Our starting design is a nanobody set against the UPF0102 protein TWT_455 from Tropheryma whipplei.

The target sequence: MTHDVSKYALGRIAEDKACDYLSVNGYIVLDRNWYCRFGELDIIARKNGVIVAVEVKGGKRNADYPICNITVKKLSKLTFLLKAWLHENKLNEFCIDLRIDAISVTFIPELQIRHFVGIL

The starting nanobody: QVQLQESGGGLVQAGGSLRLSCAASGTTSSNSIGGWYRQAPGKQREWVAGINGGGTTNYADFVKGRFTISRDNAKNTVFLQMNSLKPEDTAVYYCNRLYLDGGTLIFPWGKGTQVTVSS

Predicted complex (target, then binder):
Amino acid sequence: MTHDVSKYALGRIAEDKACDYLSVNGYIVLDRNWYCRFGELDIIARKNGVIVAVEVKGGKRNADYPICNITVKKLSKLTFLLKAWLHENKLNEFCIDLRIDAISVTFIPELQIRHFVGIL
Amino acid sequence: QVQLQESGGGLVQAGGSLRLSCAASGTTSSNSIGGWYRQAPGKQREWVAGINGGGTTNYADFVKGRFTISRDNAKNTVFLQMNSLKPEDTAVYYCNRLYLDGGTLIFPWGKGTQVTVSS
């Protein structure tokens, strides 16, 4: 990815690859790029009765390994945002199992997708 | 117990338009999440568009600018307006909804409606 690829375009491509990966692995995407005044969520999906917020990290090179620095603070924010998404959708967190996952997507030397299930 | 019925599919020439409807019957939760998915022969079912409980819409990149999802809460119906159709849009289109019923999360699917786009 050397010509005309912006950081925004790389992130969008990575998110699309993550959605394809999730679909192949039995997840049903419910929402993408949801935002509110407190932040945003990349992908919200469902599998086996669990609603999962999936944080997507894209990187150009496999050596960049973009997922390895997700902090406890970031995890807490993602959890808060997922509960806010539930509220907007008239869903109740006390009746629904929630999970935070991460997916990293890198492109060079070849497409690599890594899925980290249940990082919270 | 919600039942979903898709309608509005059919055969259309490339460049044409169709409007799909997904009517919900039975006990429903208005403002539930609605989604459209499609499945071509030999391929995985893929997400096309969604409308959340707050009315926010989102689309897969391969349909952005051509398809529009909308909802009529009075009729408990979710629509997909499909413009500038291409042969690669040929698929069975499914709708779903996600809502709570008595504390239980319900995720019904429709039976699907065939869309065929001829070149």
């Amino acid at each position: 990815m050397t010509h005309d690829v912006s950081k925004y375009a790389l992130g969008r491509i990575a998110e699309d690859k993550a959605c394809d990966y999730l679909s192949v692995n039995g997840y049903i995407v419910l929402d993408r790029n949801w935002y509110c005044r407190f932040g945003e969520l990349d992908i919200i999906a469902r599998k086996n009765g669990v609603i999962v917020a999936v944080e997507v990290k894209g990187g150009k090179r496999n050596a960049d390994y973009p997922i390895c620095n997700i902090t406890v603070k970031k995890l807490s924010k993602l959890t808060f945002l997922l509960k806010a998404w539930l509220h907007e959708n008239k869903l109740n967190e006390f009746c629904i199992d929630l999970r935070i996952d991460a997916i990293s997507v890198t492109f060079i030397p070849e497409l690599q997708i890594r899925h980290f299930v249940g990082i919270l | 117990q919600v039942q979903l019925q898709e309608s509005g599919g059919g055969l259309v020439q490339a460049g044409g338009s169709l409007r799909l409807s997904c009517a919900a019957s039975g006990t429903t939760s208005s403002n539930s999440i609605g989604g459209w998915y499609r499945q071509a022969p030999g391929k995985q079912r893929e997400w096309v568009a969604g409308i959340n409980g707050g009315g926010t819409t989102n689309y897969a990149d391969f349909v952005k600018g051509r398809f529009t999802i909308s909802r009529d809460n009075a009729k408990n119906t979710v629509f997909l307006q499909m413009n500038s159709l291409k042969p690669e849009d040929t698929a069975v289109y499914y709708c779903n909804r996600l809502y709570l019923d008595g504390g239980t999360l319900i995720f019904p699917w429709g039976k699907g409606t065939q869309v065929t786009v001829s070149s």

Residues are numbered sequentially along each chain, without an antibody scheme. The structures are predictions, and every binding outcome is computed from them rather than measured.

The nanobody uses both loops and framework. Its Tyr37, Trp47, Leu98, Phe107 and Trp109 cover a target strand carrying Ile28, Val29 and Leu30. In CDR1, Ile33 rests on the target's Trp85 and Asn89, while CDR2 hydrogen-bonds to the target's Asp31, Arg32, Glu88 and Asn89. In CDR3, Leu100 lies against the target's Leu91 and Asn92, and Leu105 against its Ile51 and Ile96.

## Trial 1

Consider Asn52Thr + Gly53Asp + Thr56Ser + Leu100Phe, which is predicted to worsen binding. The variant has no reliable placement. Shortening Asn52 may cost its hydrogen bonds to the target's Asp31 and Glu88, and Asp53 brings negative charge near them. Phe100 also adds bulk by the target's Leu91, so we can't single out a cause.

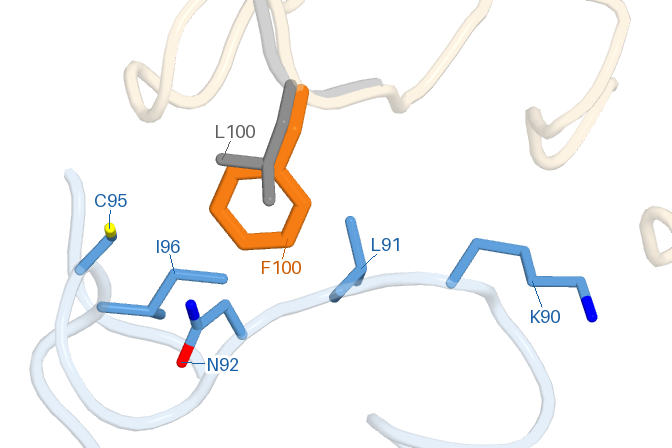
Leu100Phe overlaid on the earlier pose near the target's Leu91 and Asn92, with the old side chain gray, the new one orange and target residues blue. The close-ups each come from a single predicted structure, whose polar contacts are dashed; only those that persist from model to model count as bonds in the text.

## Trial 2

So here's the deal with Gly54Asp: we expect it to bind worse. This CDR2 glycine only grazes the target's Glu88, and the variant's pose is uncertain. Charge repulsion is plausible, as is a loop that needs glycine's flexibility.

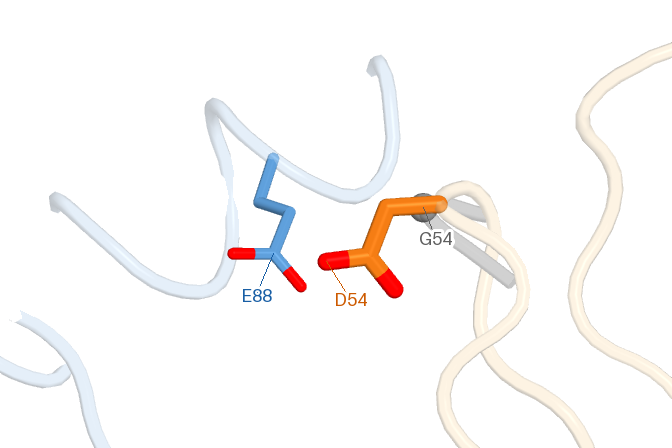
Gly54Asp overlaid on the earlier pose beside the target's Glu88.

## Trial 3

Relative to the best design so far, Asn96Thr + Leu105Arg weakens the predicted association. No dependable pose emerges. The binder's Asn96 hardly meets the target, but Leu105 sits on the target's Ile51 and Ile96, a greasy patch that probably suits arginine poorly.

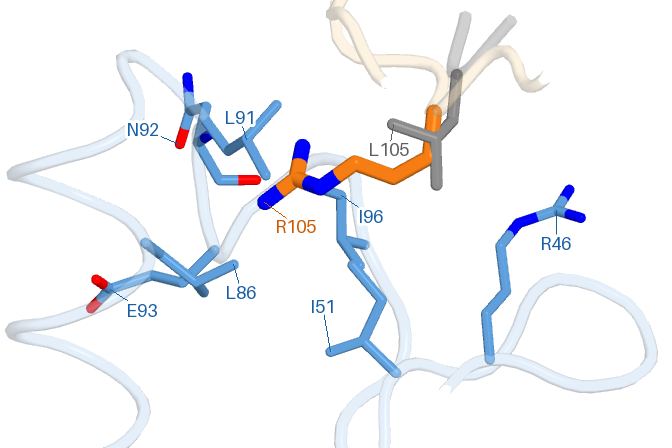
Leu105Arg overlaid on the earlier pose near the target's Arg46, Ile51 and Ile96.

## Trial 4

Leu98Ile renders the modelled binder less sticky. Leu98 in CDR3 leans on the target's Leu30, and the isoleucine variant cannot be placed with confidence. Both are equally large and hydrophobic, so branching closer to the backbone may spoil the fit.

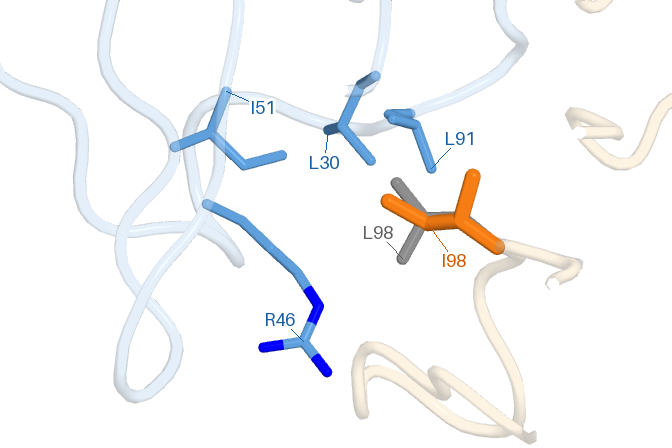
Leu98Ile near the target's Leu30 and Leu91.

## Trial 5

Take Ile33Tyr + Asn96Gln + Leu98Lys + Tyr99Val, which tends to worsen predicted binding. The pose is unresolved. Lysine puts a charge where Leu98 met the target's Leu30, and Tyr33 may crowd the target's Trp85. Positions 96 and 99 had little contact to lose, though their changes could also matter.

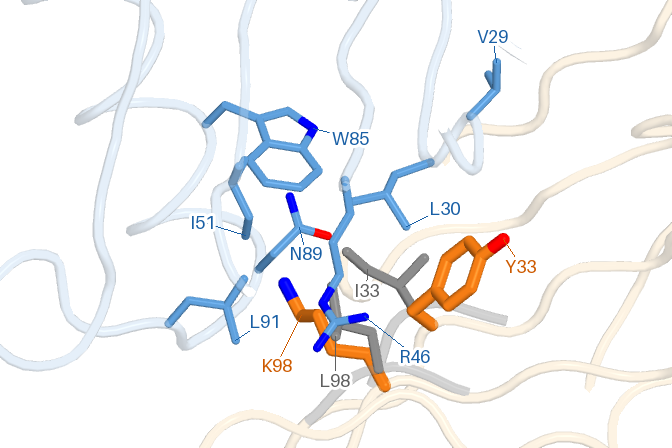
Ile33Tyr + Leu98Lys overlaid on the earlier pose near the target's Leu30, Trp85 and Asn89.

## Trial 6

The Gly53Ser + Asp101Arg variant is expected to bind worse. Gly53 hydrogen-bonds through its backbone to the target's Asn89, while Asp101 in CDR3 has no lasting contact. With no trustworthy new pose, the contacts don't explain this result.

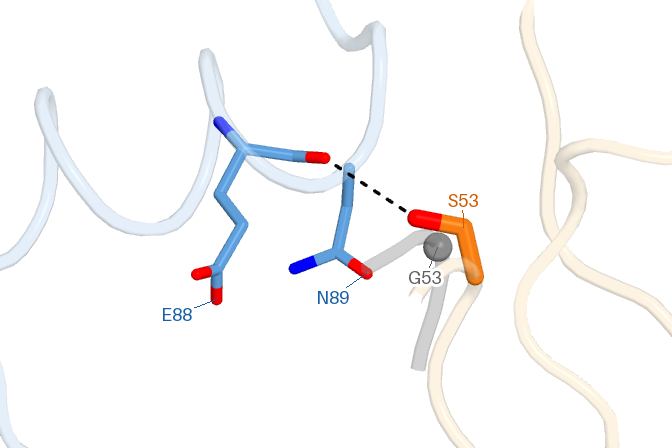
Gly53Ser beside the target's Glu88 and Asn89.

## Trial 7

Against the best design so far, still the start, Asn96Phe greatly strengthens the predicted association. At this CDR3 position, asparagine merely brushes the target's Ile28. Phenylalanine presses on both Ile28 and Leu30, probably covering hydrophobic surface that was poorly filled. Elsewhere, the binder's Tyr37 gains a hydrogen bond to the target's Ser23, and its Asp61 loses a salt bridge to the target's Arg12. We carry Phe96 forward.

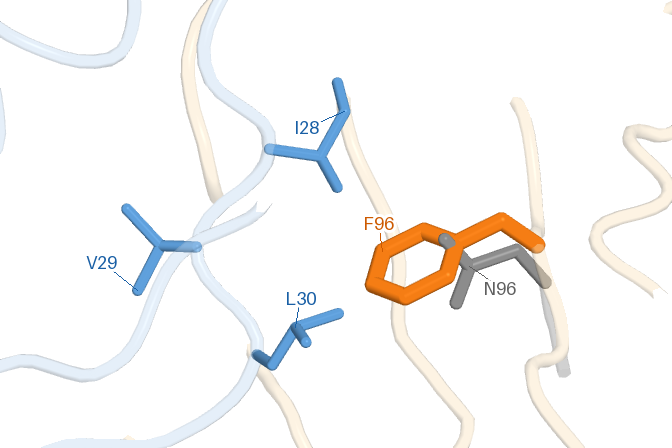
Asn96Phe beside the target's Ile28, Val29 and Leu30.

## Trial 8

Asn31Trp + Asn58Trp makes the binder far less sticky in the prediction. The binder's Asn31 touched the target's Lys90, and its Asn58 hydrogen-bonded to the backbone of the target's Arg32. The variant finds no convincing pose, perhaps because these polar sites cannot accommodate such large rings.

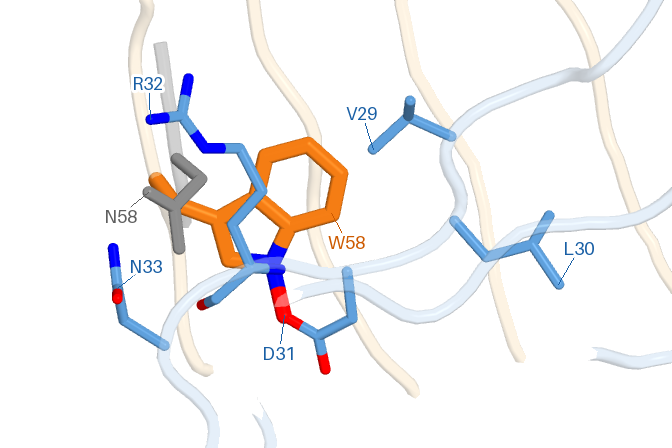
Asn58Trp near the target's Asp31, Arg32 and Asn33.

## Trial 9

Now consider Asn52Arg + Phe107Glu, which is predicted to improve binding. Asn52 hydrogen-bonded to the target's Asp31. Arginine forms a salt bridge there, reaches the target's Trp34 and Glu88, and hydrogen-bonds to the backbone of its Arg32. In CDR3, Glu107 gives up phenylalanine's contact with the target's Ile28 but forms a salt bridge with its Arg46. The binder's Asp61 also regains its salt bridge. Both changes match a target charge, and we carry them forward without knowing which matters more.

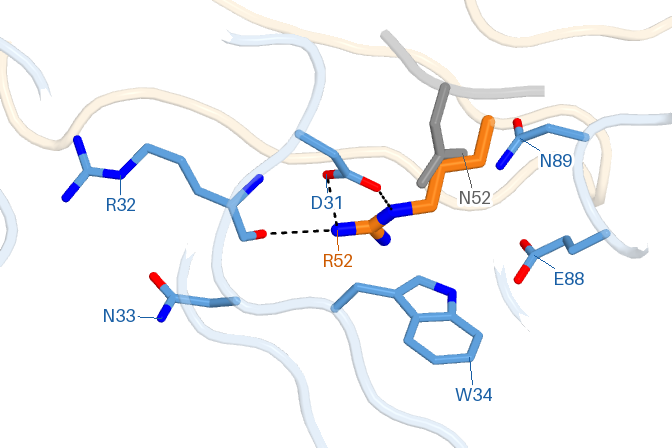
Asn52Arg among the target's Asp31, Arg32, Trp34 and Glu88.

## Trial 10

Here's the deal with Ile33Leu: its predicted binding is about the same. Leucine keeps the contact with the target's Trp85, trades Asp31 for Leu30, and touches Asn89 without isoleucine's backbone hydrogen bond. These exchanges seem to balance, and Ile33 stays.

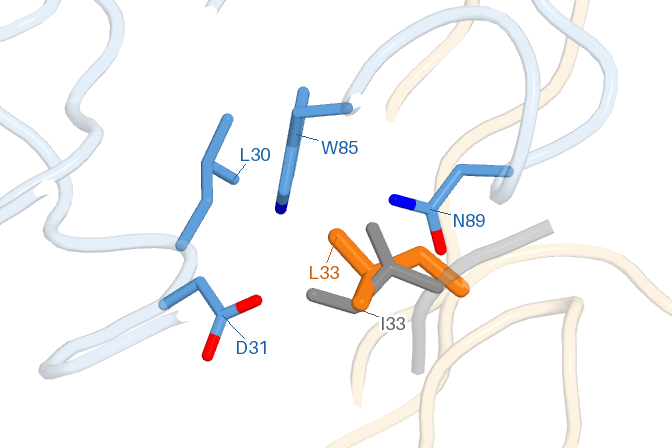
Ile33Leu among the target's Leu30, Asp31, Trp85 and Asn89.

## Trial 11

Compared with the best design so far, Arg52Asn + Gly53Ser sharply weakens the computed association. Asn52 hydrogen-bonds to the target's Asp31 and Glu88, but the salt bridge, the Trp34 contact and the bond to the Arg32 backbone are gone. Ser53 adds a hydrogen bond to the target's Asn89. Losing arginine is the likely problem, although serine has now appeared twice in weaker variants.

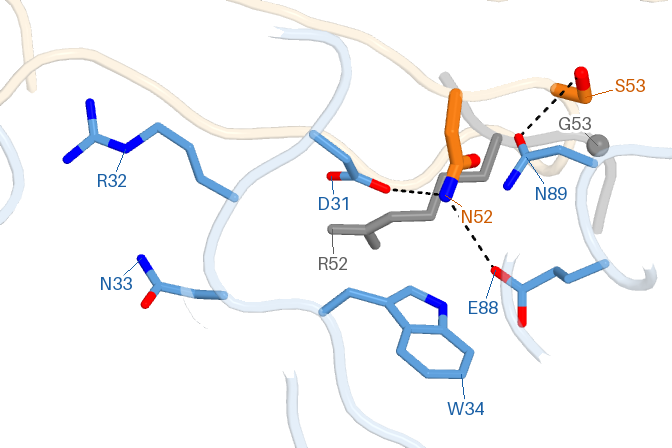
Arg52Asn + Gly53Ser near the target's Asp31, Trp34, Glu88 and Asn89.

## Trial 12

Phe96Tyr leaves the modelled binder much less sticky. The ring still lies on the target's Leu30, and the hydroxyl even adds a hydrogen bond to that residue's backbone. But the binder's Ser32, Ile33 and Arg52 lose contacts with the target's Asn89, Asp31 and Glu88, respectively. Accommodating the hydroxyl may shift the interface at a cost the new bond cannot repay.

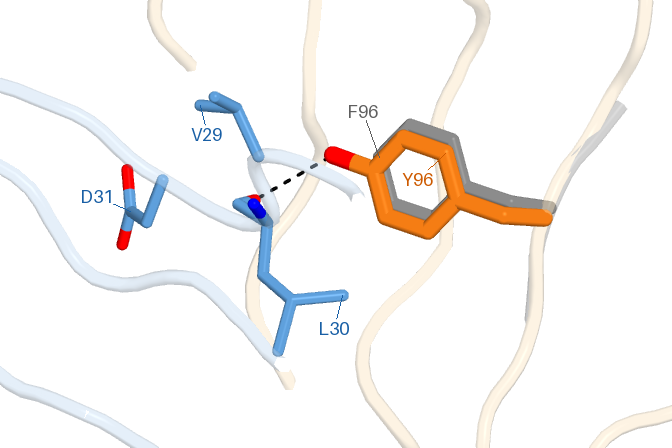
Phe96Tyr beside the target's Val29, Leu30 and Asp31.

## Trial 13

Look at Arg52His + Gly53Glu + Thr56Asn + Leu105Gln, which is predicted to worsen binding greatly. No firm pose results. Histidine lacks arginine's reach and steady charge for the target's Asp31, Glu53 adds an acid near the target's Glu88, and Gln105 offers a polar group to the target's Ile51 and Ile96. Any of these could contribute.

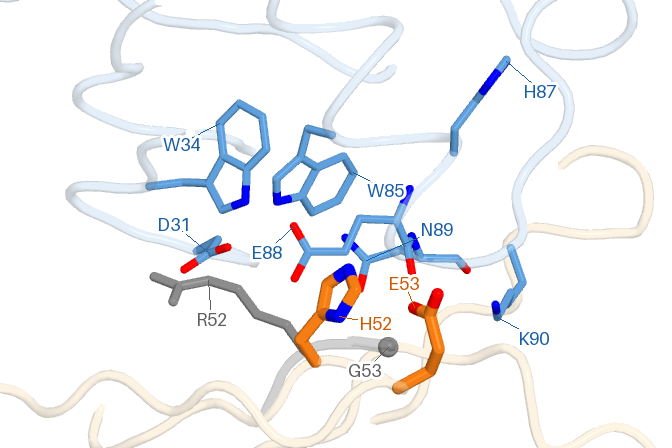
Arg52His + Gly53Glu overlaid on the earlier pose near the target's Asp31, Trp34, Glu88 and Asn89.

## Trial 14

As for Ile33Lys, we expect it to bind far worse. Lysine still touches the target's Trp85, and adds a salt bridge to its Asp31 and a hydrogen bond to the backbone of its Leu30. However, the binder's positions 32 and 33 lose their hydrogen bonds to the target's Asn89. Leucine lost those too without harm, so the likelier cost is burying a charge beside hydrophobic residues.

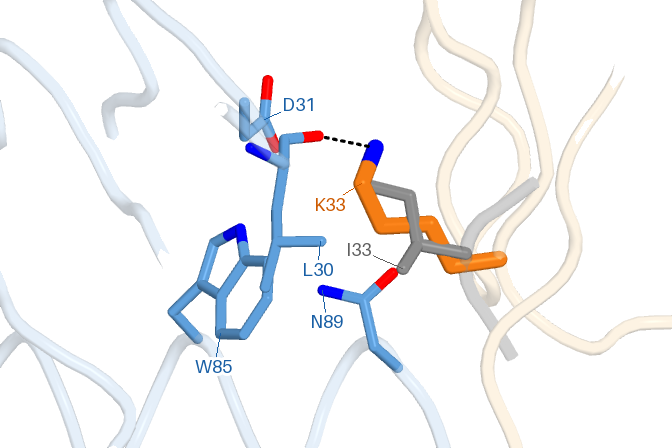
Ile33Lys among the target's Leu30, Asp31, Trp85 and Asn89.

## Trial 15

Relative to the best design so far, Ile33Leu + Gly53Tyr + Phe96Asn + Tyr99Asp strengthens the predicted association. Tyr53 keeps glycine's backbone hydrogen bond to the target's Asn89 and adds packing against Asn89 and Lys90. Leu33 retains only the contact with the target's Trp85, and Asp99, like the tyrosine before it, just skims the target's Leu91. Surprisingly, the gain comes even though Asn96 gives up phenylalanine's hold on the target's Leu30. Tyr53 is a plausible contributor, but it is never tested alone. All four changes carry forward.

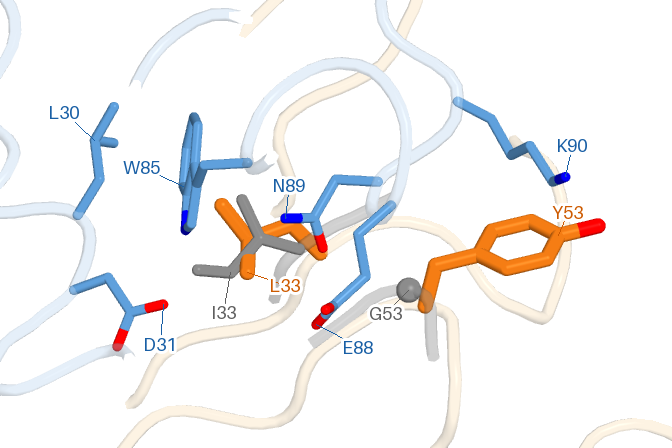
Ile33Leu + Gly53Tyr near the target's Trp85, Asn89 and Lys90.

## Trial 16

Arg52Ala + Leu105Trp renders the binder far less sticky in the model. Its placement becomes doubtful. Alanine cannot reproduce arginine's contacts with the target's Asp31, Arg32 and Trp34, and tryptophan may be too bulky where Leu105 fits against the target's Arg46, Ile51 and Ile96.

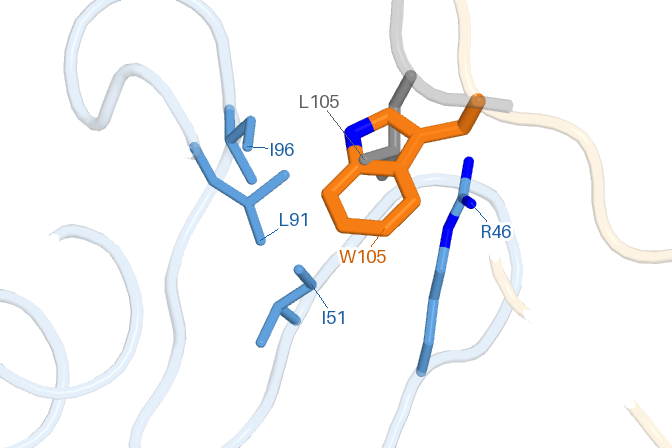
Leu105Trp near the target's Arg46, Ile51, Leu91 and Ile96.

## What this target wants

The best design overall comes from trial 15 and differs from the start by Ile33Leu + Asn52Arg + Gly53Tyr + Tyr99Asp + Phe107Glu. Its interface is modelled with confidence, and its predicted binding is far better than the start's.

Its sequence: QVQLQESGGGLVQAGGSLRLSCAASGTTSSNSLGGWYRQAPGKQREWVAGIRYGGTTNYADFVKGRFTISRDNAKNTVFLQMNSLKPEDTAVYYCNRLDLDGGTLIEPWGKGTQVTVSS

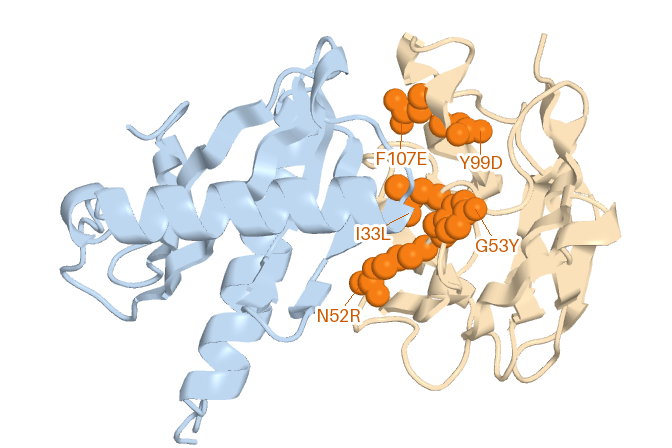
The whole final complex, with the target pale blue, the binder pale orange and side chains that differ from the start as orange spheres.

The predictions favor a hydrophobic center with matched charges around it. Throughout, the binder's Tyr37, Trp47 and Trp109 are left unchanged, and in the best design they cover the target's Ile28 and Val29. Leucines at binder positions 98, 100 and 105 meet the target's Leu30, Leu91, Ile51 and Ile96, and every variant replacing one fares worse, though only Leu98Ile is tested alone. Binder position 33 suits leucine or isoleucine against the target's Trp85. At binder position 96, phenylalanine helps the starting design greatly, yet the best design manages with asparagine.

Around that center, the predictions favor the binder's Arg52 facing the target's Asp31, its Glu107 facing the target's Arg46, and its Tyr53 against the target's Asn89 and Lys90, each introduced alongside other changes. They argue against lysine at binder position 33, tyrosine at 96, aspartate at 54 and, less directly, acids at 53. An added hydrogen bond or salt bridge appears to help only where the surrounding surface suits the side chain that makes it.